# Side-chain swaps in a minibinder against a glyoxalase-family protein

The target is a glyoxalase/fosfomycin resistance/dioxygenase domain-containing protein.

Target sequence: MQADVFHLAYPIKDKEDTRLFYRDILGCSVGREAKNWIDFNFFGHQLSFHIRPDAFTGPSVTNDVDGKKVPVRHFGAVLDWQDWHVLRDRLVEFNIEFVIKPYIRFKGETGEQATMFFLDPSGNALEFKSFKDRSQIFAP

Starting binder: RLDLEGFLKHEYATPDELTKIIYAIYMAAKENEGIDPEYQRELQETMKILLRRLRRMLARKAAQ

Co-folded model of the target and the binder:
Amino acid sequence: MQADVFHLAYPIKDKEDTRLFYRDILGCSVGREAKNWIDFNFFGHQLSFHIRPDAFTGPSVTNDVDGKKVPVRHFGAVLDWQDWHVLRDRLVEFNIEFVIKPYIRFKGETGEQATMFFLDPSGNALEFKSFKDRSQIFAP
Amino acid sequence: RLDLEGFLKHEYATPDELTKIIYAIYMAAKENEGIDPEYQRELQETMKILLRRLRRMLARKAAQ
């Protein structure tokens, strides 16, 4: 059994800052919306946000990744190689601050992959990856 | 300090052009948290005005 659409829910601090970031910068269309929540079409998947500033009052839990402190909780998508680079160029154009600047891991090797990490307006962490050879996404 | 009056007077050609300015103001407001409350108010007020303009600009493009 394989799902067509992944569903994810996260908290946010402010709806309008989030709409600017996800719709107007990332290009995600808005789905349904109510006073305290908003949905996006997140690269073909359902991303649901609830306004809960209280979810952000505690300390961040991080891992060390390539010499950077990266939030343990993060989400994103694995994009086609070209689409990843299109998104990268757009984020650079908008002066997005990266936790991990866009770069290529294992260049020239099996498992060659592009990655980038940045935060949304609430501090939620996003990671967008791409594999040069897409057969490597689930490779052992 | 950002030129907020200049941003308010400027005529933006595209939603992307305006969105870049709004996001720059957003980043400045985050950096100014707890520093200069008068500047914080100016940043947030300017952002609010420009967000309304962006909504109108997007609505006009959708009607075309």
């Amino acid at each position: 059994m394989q799902a067509d659409v992944f569903h994810l829910a996260y908290p946010i601090k402010d709806k309008e800052d989030t709409r600017l970031f996800y719709r107007d910068i990332l290009g995600c269309s808005v789905g349904r919306e109510a006073k305290n929540w908003i949905d996006f079409n997140f690269f073909g998947h359902q991303l649901s946000f609830h306004i809960r500033p209280d979810a952000f009052t505690g300390p961040s839990v991080t891992n060390d990744v390539d010499g950077k402190k990266v939030p343990v909780r993060h989400f994103g998508a694995v994009l086609d190689w070209q689409d990843w680079h299109v998104l990268r160029d757009r984020l650079v154009e908008f002066n997005i601050e990266f936790v991990i600047k866009p770069y290529i891991r294992f260049k020239g090797e099996t498992g060659e992959q592009a990655t980038m990490f940045f935060l949304d307006p609430s501090g939620n962490a996003l990671e967008f990856k791409s594999f040069k050879d897409r057969s490597q996404i689930f490779a052992p | 300090r950002l030129d907020l009056e200049g941003f308010l007077k400027h005529e933006y050609a595209t939603p992307d052009e305006l969105t870049k300015i709004i996001y720059a103001i957003y980043m400045a407001a985050k950096e100014n948290e707890g520093i200069d409350p008068e500047y914080q108010r100016e940043l947030q007020e300017t952002m609010k005005i420009l967000l309304r303009r962006l909504r109108r600009m997007l609505a006009r493009k959708a009607a075309q």

All structures and binding effects described here come from computation, and none has been measured.

## Positions 55 and 31 on the binder's helices

The first variant carries R55->L, in helix 3 of the binder. Here the swap sharply lowers predicted binding. R55 has no lasting contact with the target, yet with leucine in its place the binder cannot be positioned reliably. No lost contact explains this, though a hydrophobic side chain may be poorly tolerated here. The starting design remains the current lead.

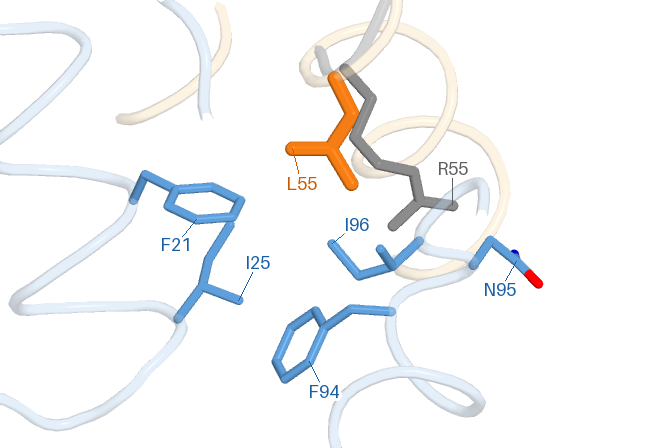
R55->L with the old binder overlaid on the new pose, showing the old side chain in gray, the new one in orange and target F21, I25, F94, N95 and I96 in blue. Here and below, any dashes link polar atoms that lie close in one sampled model; some don't hold up in repeat predictions, and the text doesn't count them.

In terms of predicted binding, E31->R in helix 2 is neither a gain nor a loss. The glutamate has no regular partner, whereas the arginine forms a salt bridge with target E97, and binder L54 comes to rest against target D24. A new ion pair need not bring a net benefit, and the swap is not kept.

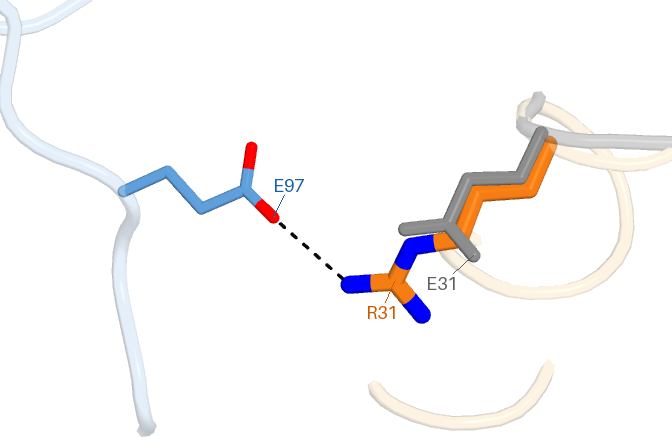
E31->R on the binder, shown with target E97.

With R55->E introduced, computed affinity rises greatly. Where the arginine had no partner, the glutamate forms a salt bridge with target R23. Binder Y23 also picks up contact with target L20. The likely explanation is charge complementarity, since a negative side chain replaces a positive one near a target arginine. This variant becomes the current lead.

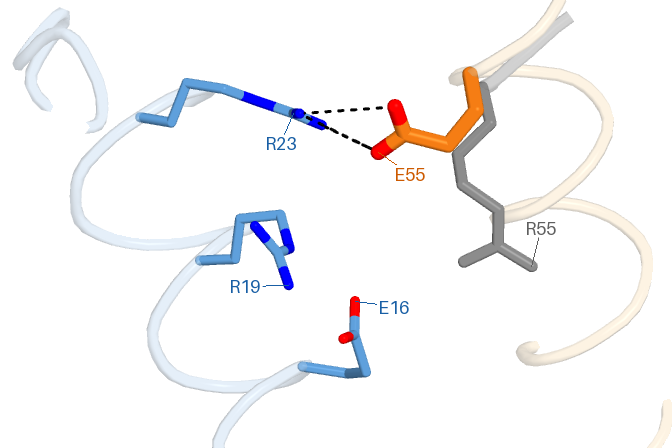
R55->E, shown with target E16, R19 and R23.

## The face of helix 2

Swap in I22->Y and the binder is predicted to be far weaker. Both side chains lie against target L20, which gains contact with binder T19 and loses it with binder Y23. These shifts say little about so large a drop, but the bulky ring may fit poorly in a space that suits a compact aliphatic group. I22 stays.

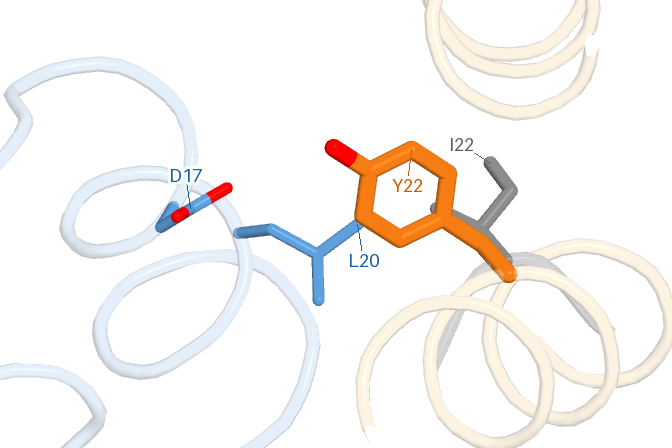
I22->Y, with target D17 and L20.

Next comes Y26->I, which raises modelled binding. The tyrosine sits against target D17 and P121 and hydrogen bonds to the P121 backbone. Isoleucine gives up P121 and meets target D17 and L20. Meanwhile binder T19 gains target L20 and I25, while binder Y23 loses L20. Better seating of the helix may outweigh the lost hydrogen bond. The current lead now carries both E55 and I26.

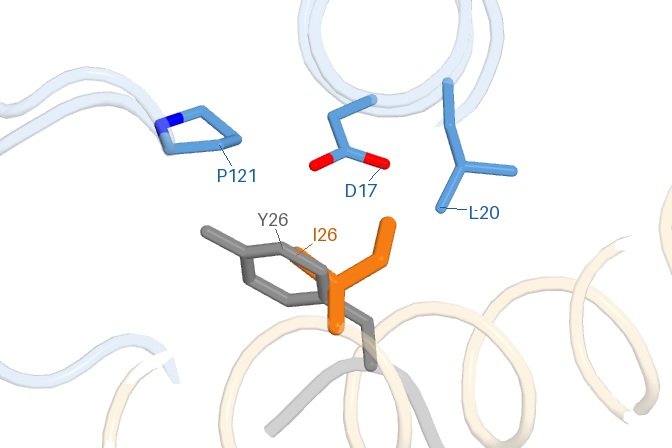
Y26->I, with target D17, L20 and P121.

For predicted binding, D16->W is a long step backward from the current lead. Binder D16 forms a salt bridge with target R90 and touches F94, although it lies near the negative charge of target E93. Tryptophan contacts these same residues and hydrogen bonds to E93, but the salt bridge disappears and binder T19 loses target I25. The added surface apparently cannot make up for these losses, and D16 is retained.

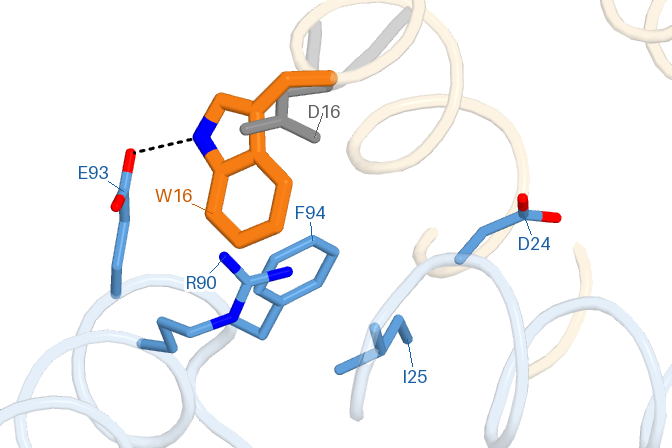
D16->W, with target D24, I25, R90, E93 and F94.

## Helix 3 opposite target R23

With L54->A in place, expected affinity falls. The leucine only grazes target L20, R23 and D24, and alanine makes no consistent contact at all. Even this light packing may be useful, or the leucine may help hold the binder's own helices together. L54 is kept.

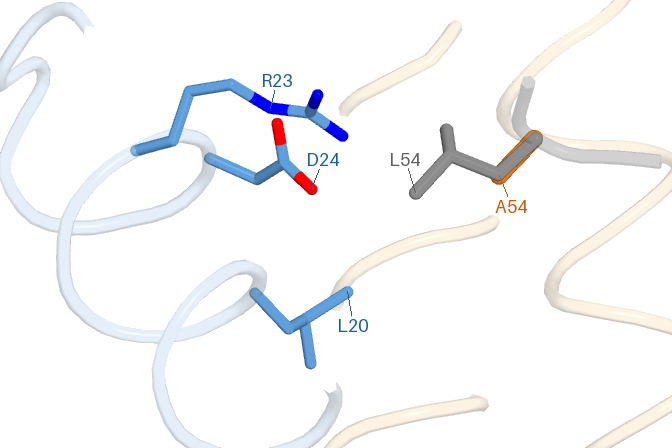
L54->A, with target L20, R23 and D24.

Swap in E55->T and the model gives a weaker binder. Threonine removes the glutamate's unfavorable proximity to target E16, but being short and neutral it also forfeits the salt bridge to target R23. The attraction seems to be worth more than the repulsion costs, and the current lead keeps E55.

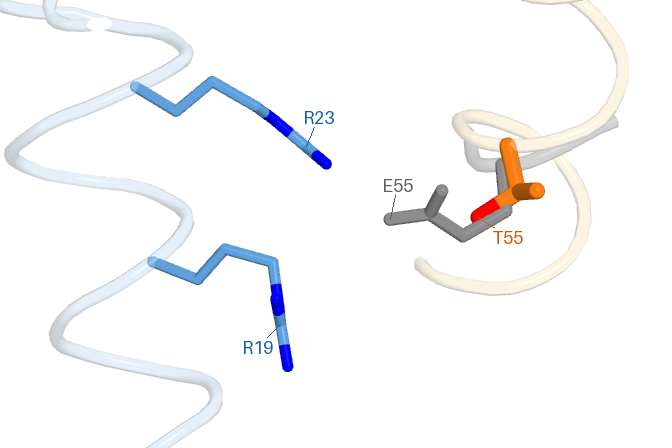
E55->T, with target R19 and R23.

## Helix 2 near target P121 and L20

Here K30->M lowers predicted binding. The lysine just brushes target P121, while methionine settles against it more fully, so the contacts do not account for the result. Perhaps this position stays partly exposed to water, where a charged side chain is more at home. The swap is dropped.

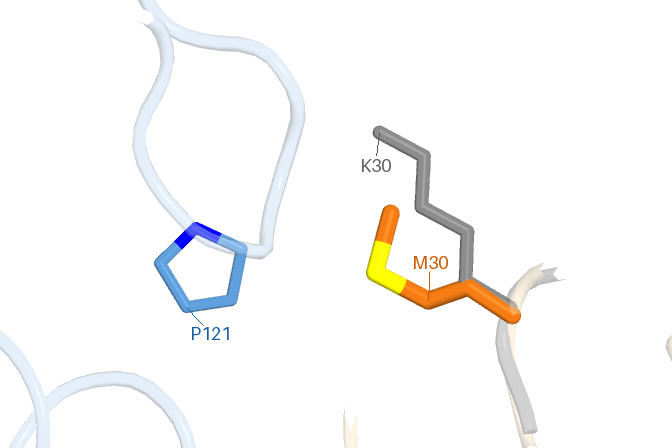
K30->M, with target P121.

In computed binding, I22->V is about level with the current lead. Valine is one carbon smaller than isoleucine but has the same branching near the backbone, and it still rests on target L20. Taken with the tyrosine variant, this suggests that the site accepts a small trim far more readily than added bulk. The current lead keeps I22.

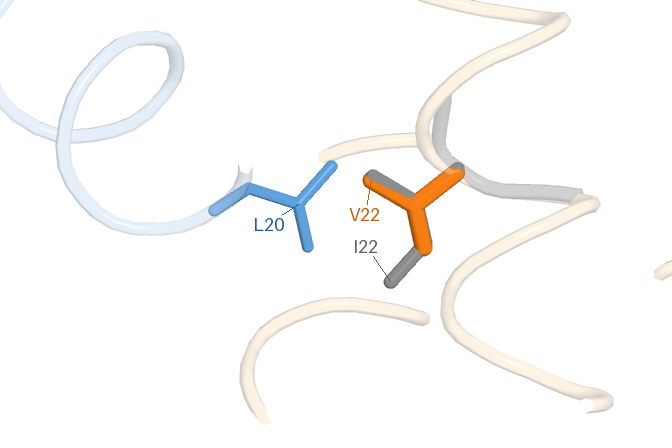
I22->V, with target L20.

With T19->M introduced, modelled affinity drops. The threonine nestles among target L20, D24, I25 and F94. Methionine keeps these neighbors except I25, and binder E55 now lies close to the like-charged target D24. A long, flexible chain may fit this spot less snugly and nudge the binder out of place. T19 stays.

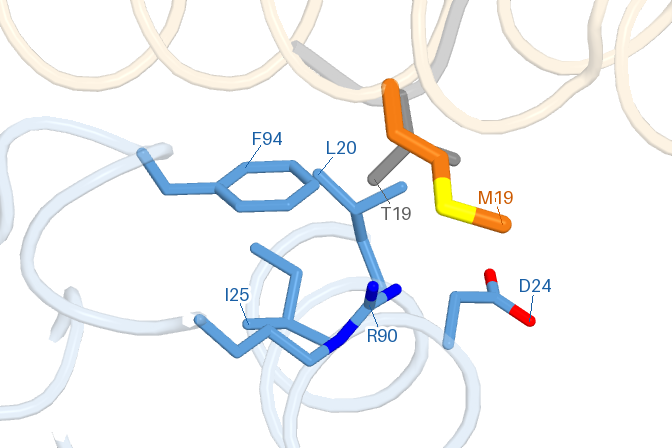
T19->M, with target L20, D24, I25, R90 and F94.

## Position 55 on helix 3

Swap in E55->W and the binder is expected to bind far more weakly. The large neutral ring cannot form the glutamate's salt bridge with target R23, and the modelled complex becomes too uncertain for any new contacts to be trusted. The current lead is unchanged.

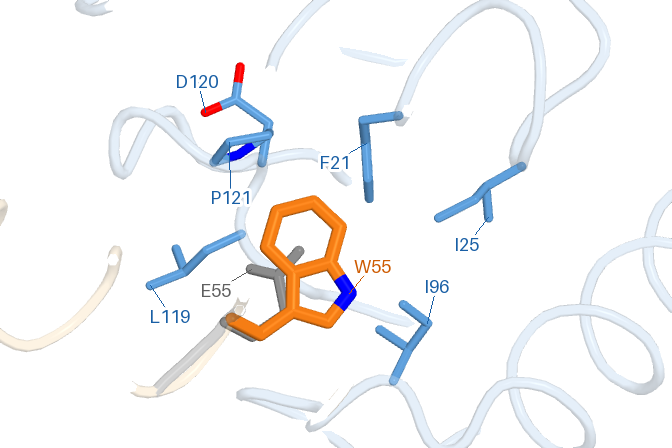
E55->W with the old binder overlaid on the new pose, showing target F21, I25, I96, L119, D120 and P121.

At the same position, E55->L greatly lowers computed binding. Again the charge that pairs with target R23 is gone, and no dependable binding arrangement emerges. Threonine loses that charge too, at a smaller cost, so a large hydrophobic group here probably brings a penalty of its own. E55 is retained.

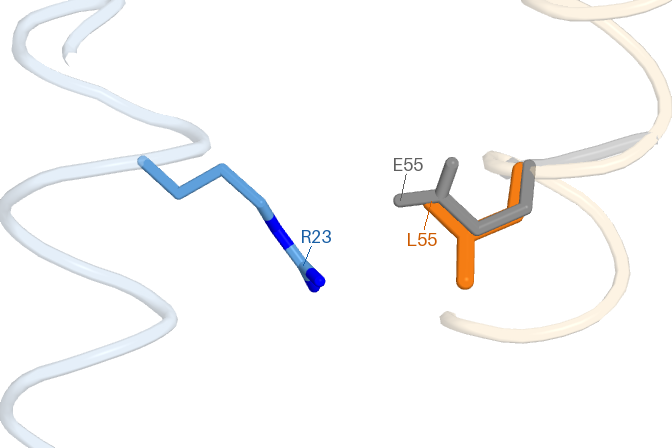
E55->L with the old binder overlaid on the new pose, showing target R23.

## The patch around target I25

In terms of predicted binding, T19->V is neither ahead of the current lead nor behind it. Valine has nearly the shape of threonine and touches the same target residues, L20, D24, I25 and F94. Together with the methionine variant, this implies that a small branched shape matters more than the hydroxyl group. T19 stays in place.

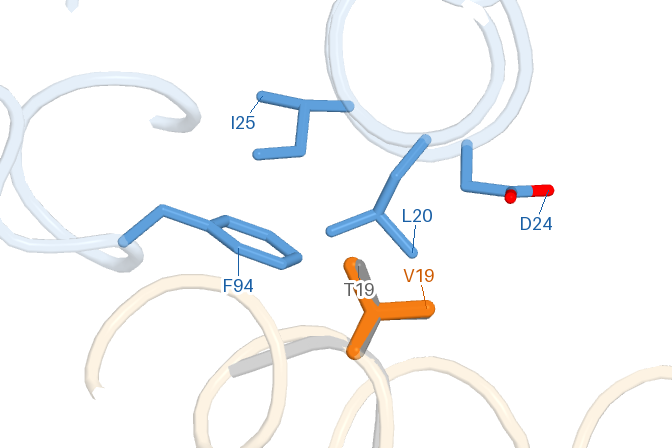
T19->V, with target L20, D24, I25 and F94.

With Y23->E introduced, predicted affinity falls steeply. In the current lead, the tyrosine ring lies on a hydrophobic patch made of target F21, I25 and I96. With glutamate, the model no longer settles on a credible placement. The swap probably both removes important packing and presents a charge to a nonpolar surface. Y23 is kept.

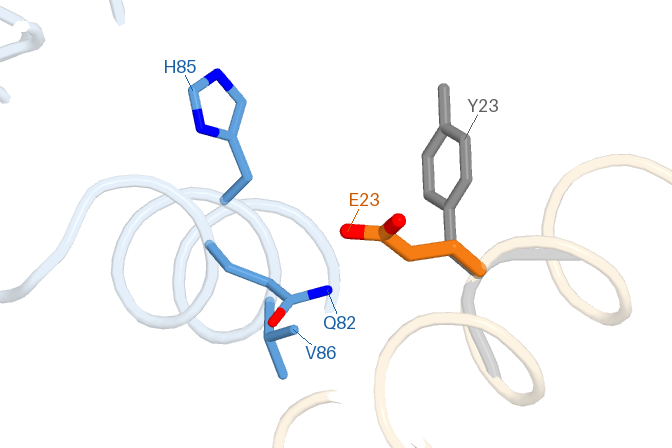
Y23->E with the old binder overlaid on the new pose, showing target Q82, H85 and V86.

## Around target E16 and D17

Swap in L51->S and the binder is predicted to bind much like the current lead. This helix 3 leucine makes only glancing contact with target E16 and L20, and serine makes none that persists. Unlike its neighbor L54, it appears dispensable, so light contact alone is a poor guide to importance. The swap is not carried forward.

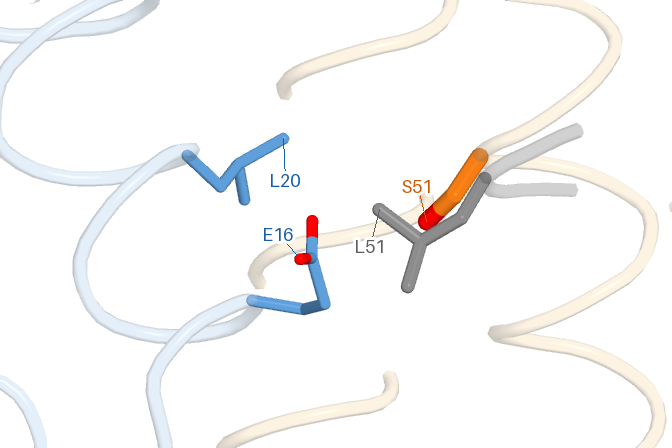
L51->S, with target E16 and L20.

Here M47->K, also in helix 3, raises computed binding. The methionine scarcely reaches target D17, whereas lysine forms a salt bridge with it. Both side chains are long and flexible, so the positive tip is the likely source of the gain. K47 joins E55 and I26 in the current lead.

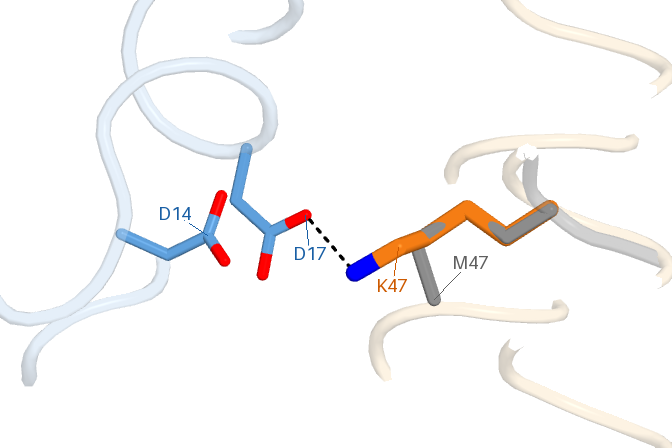
M47->K, with target D14 and D17.

For modelled binding, I26->E is a step backward. Like isoleucine, the glutamate lies against target D17, but it sets one carboxylate beside another. Binder K30 gains a hydrogen bond to the backbone of target P121, which apparently does not offset the repulsion. I26 stays.

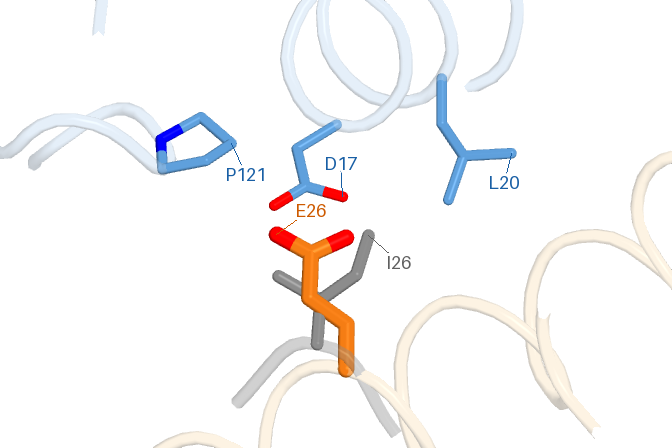
I26->E, with target D17, L20 and P121.

With I26->W introduced, expected affinity holds steady. Tryptophan keeps the contact with target D17, adds a hydrogen bond to it and reaches target P121. Binder Y23 regains target L20, but binder E55 moves near the negative target E16, so gains and costs may cancel. Size alone therefore cannot explain why tyrosine trails isoleucine at this position. The current lead keeps I26.

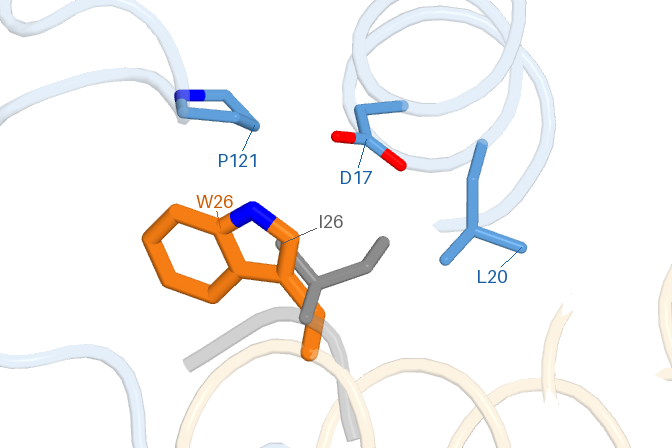
I26->W, with target D17, L20 and P121.

## The whole interface

The best design overall combines Y26->I, M47->K and R55->E. It is predicted to bind far better than the starting design, and its interface is modelled with confidence.

Final binder: RLDLEGFLKHEYATPDELTKIIYAIIMAAKENEGIDPEYQRELQETKKILLRRLERMLARKAAQ

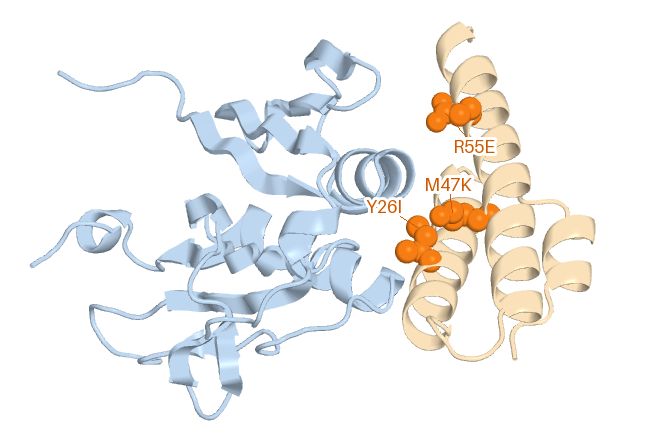
The final complex, with the target in pale blue, the binder in pale orange and the side chains that differ from the start as orange spheres.

The predictions favor a binder whose helix 2 covers the target's hydrophobic surface with well-fitting side chains. Position 19 suits a small branched residue, threonine or valine, among target L20, D24, I25 and F94. Position 22 suits isoleucine or valine against target L20, and position 23 suits a tyrosine ring over target F21, I25 and I96. At position 26, beside target D17, isoleucine and tryptophan do about equally well.

Around that packing, the predictions favor charges opposite to the target's own. Binder E55 pairs with target R23, binder K47 with target D17, and binder D16 with target R90. Binder K20 also pairs with target E93, although no variant tests it. Binder L54 and K30 are worth keeping despite their light contacts, while the swaps at positions 31 and 51 make little difference.

The predictions argue most strongly against large hydrophobic residues at binder position 55, tryptophan at 16, tyrosine at 22 and glutamate at 23. They also disfavor methionine at 19 or 30, glutamate or tyrosine at 26, alanine at 54 and threonine at 55. Extra contact alone is no assurance of better predicted binding, and the designs that fare best combine a close fit on the hydrophobic patch with complementary charges around it.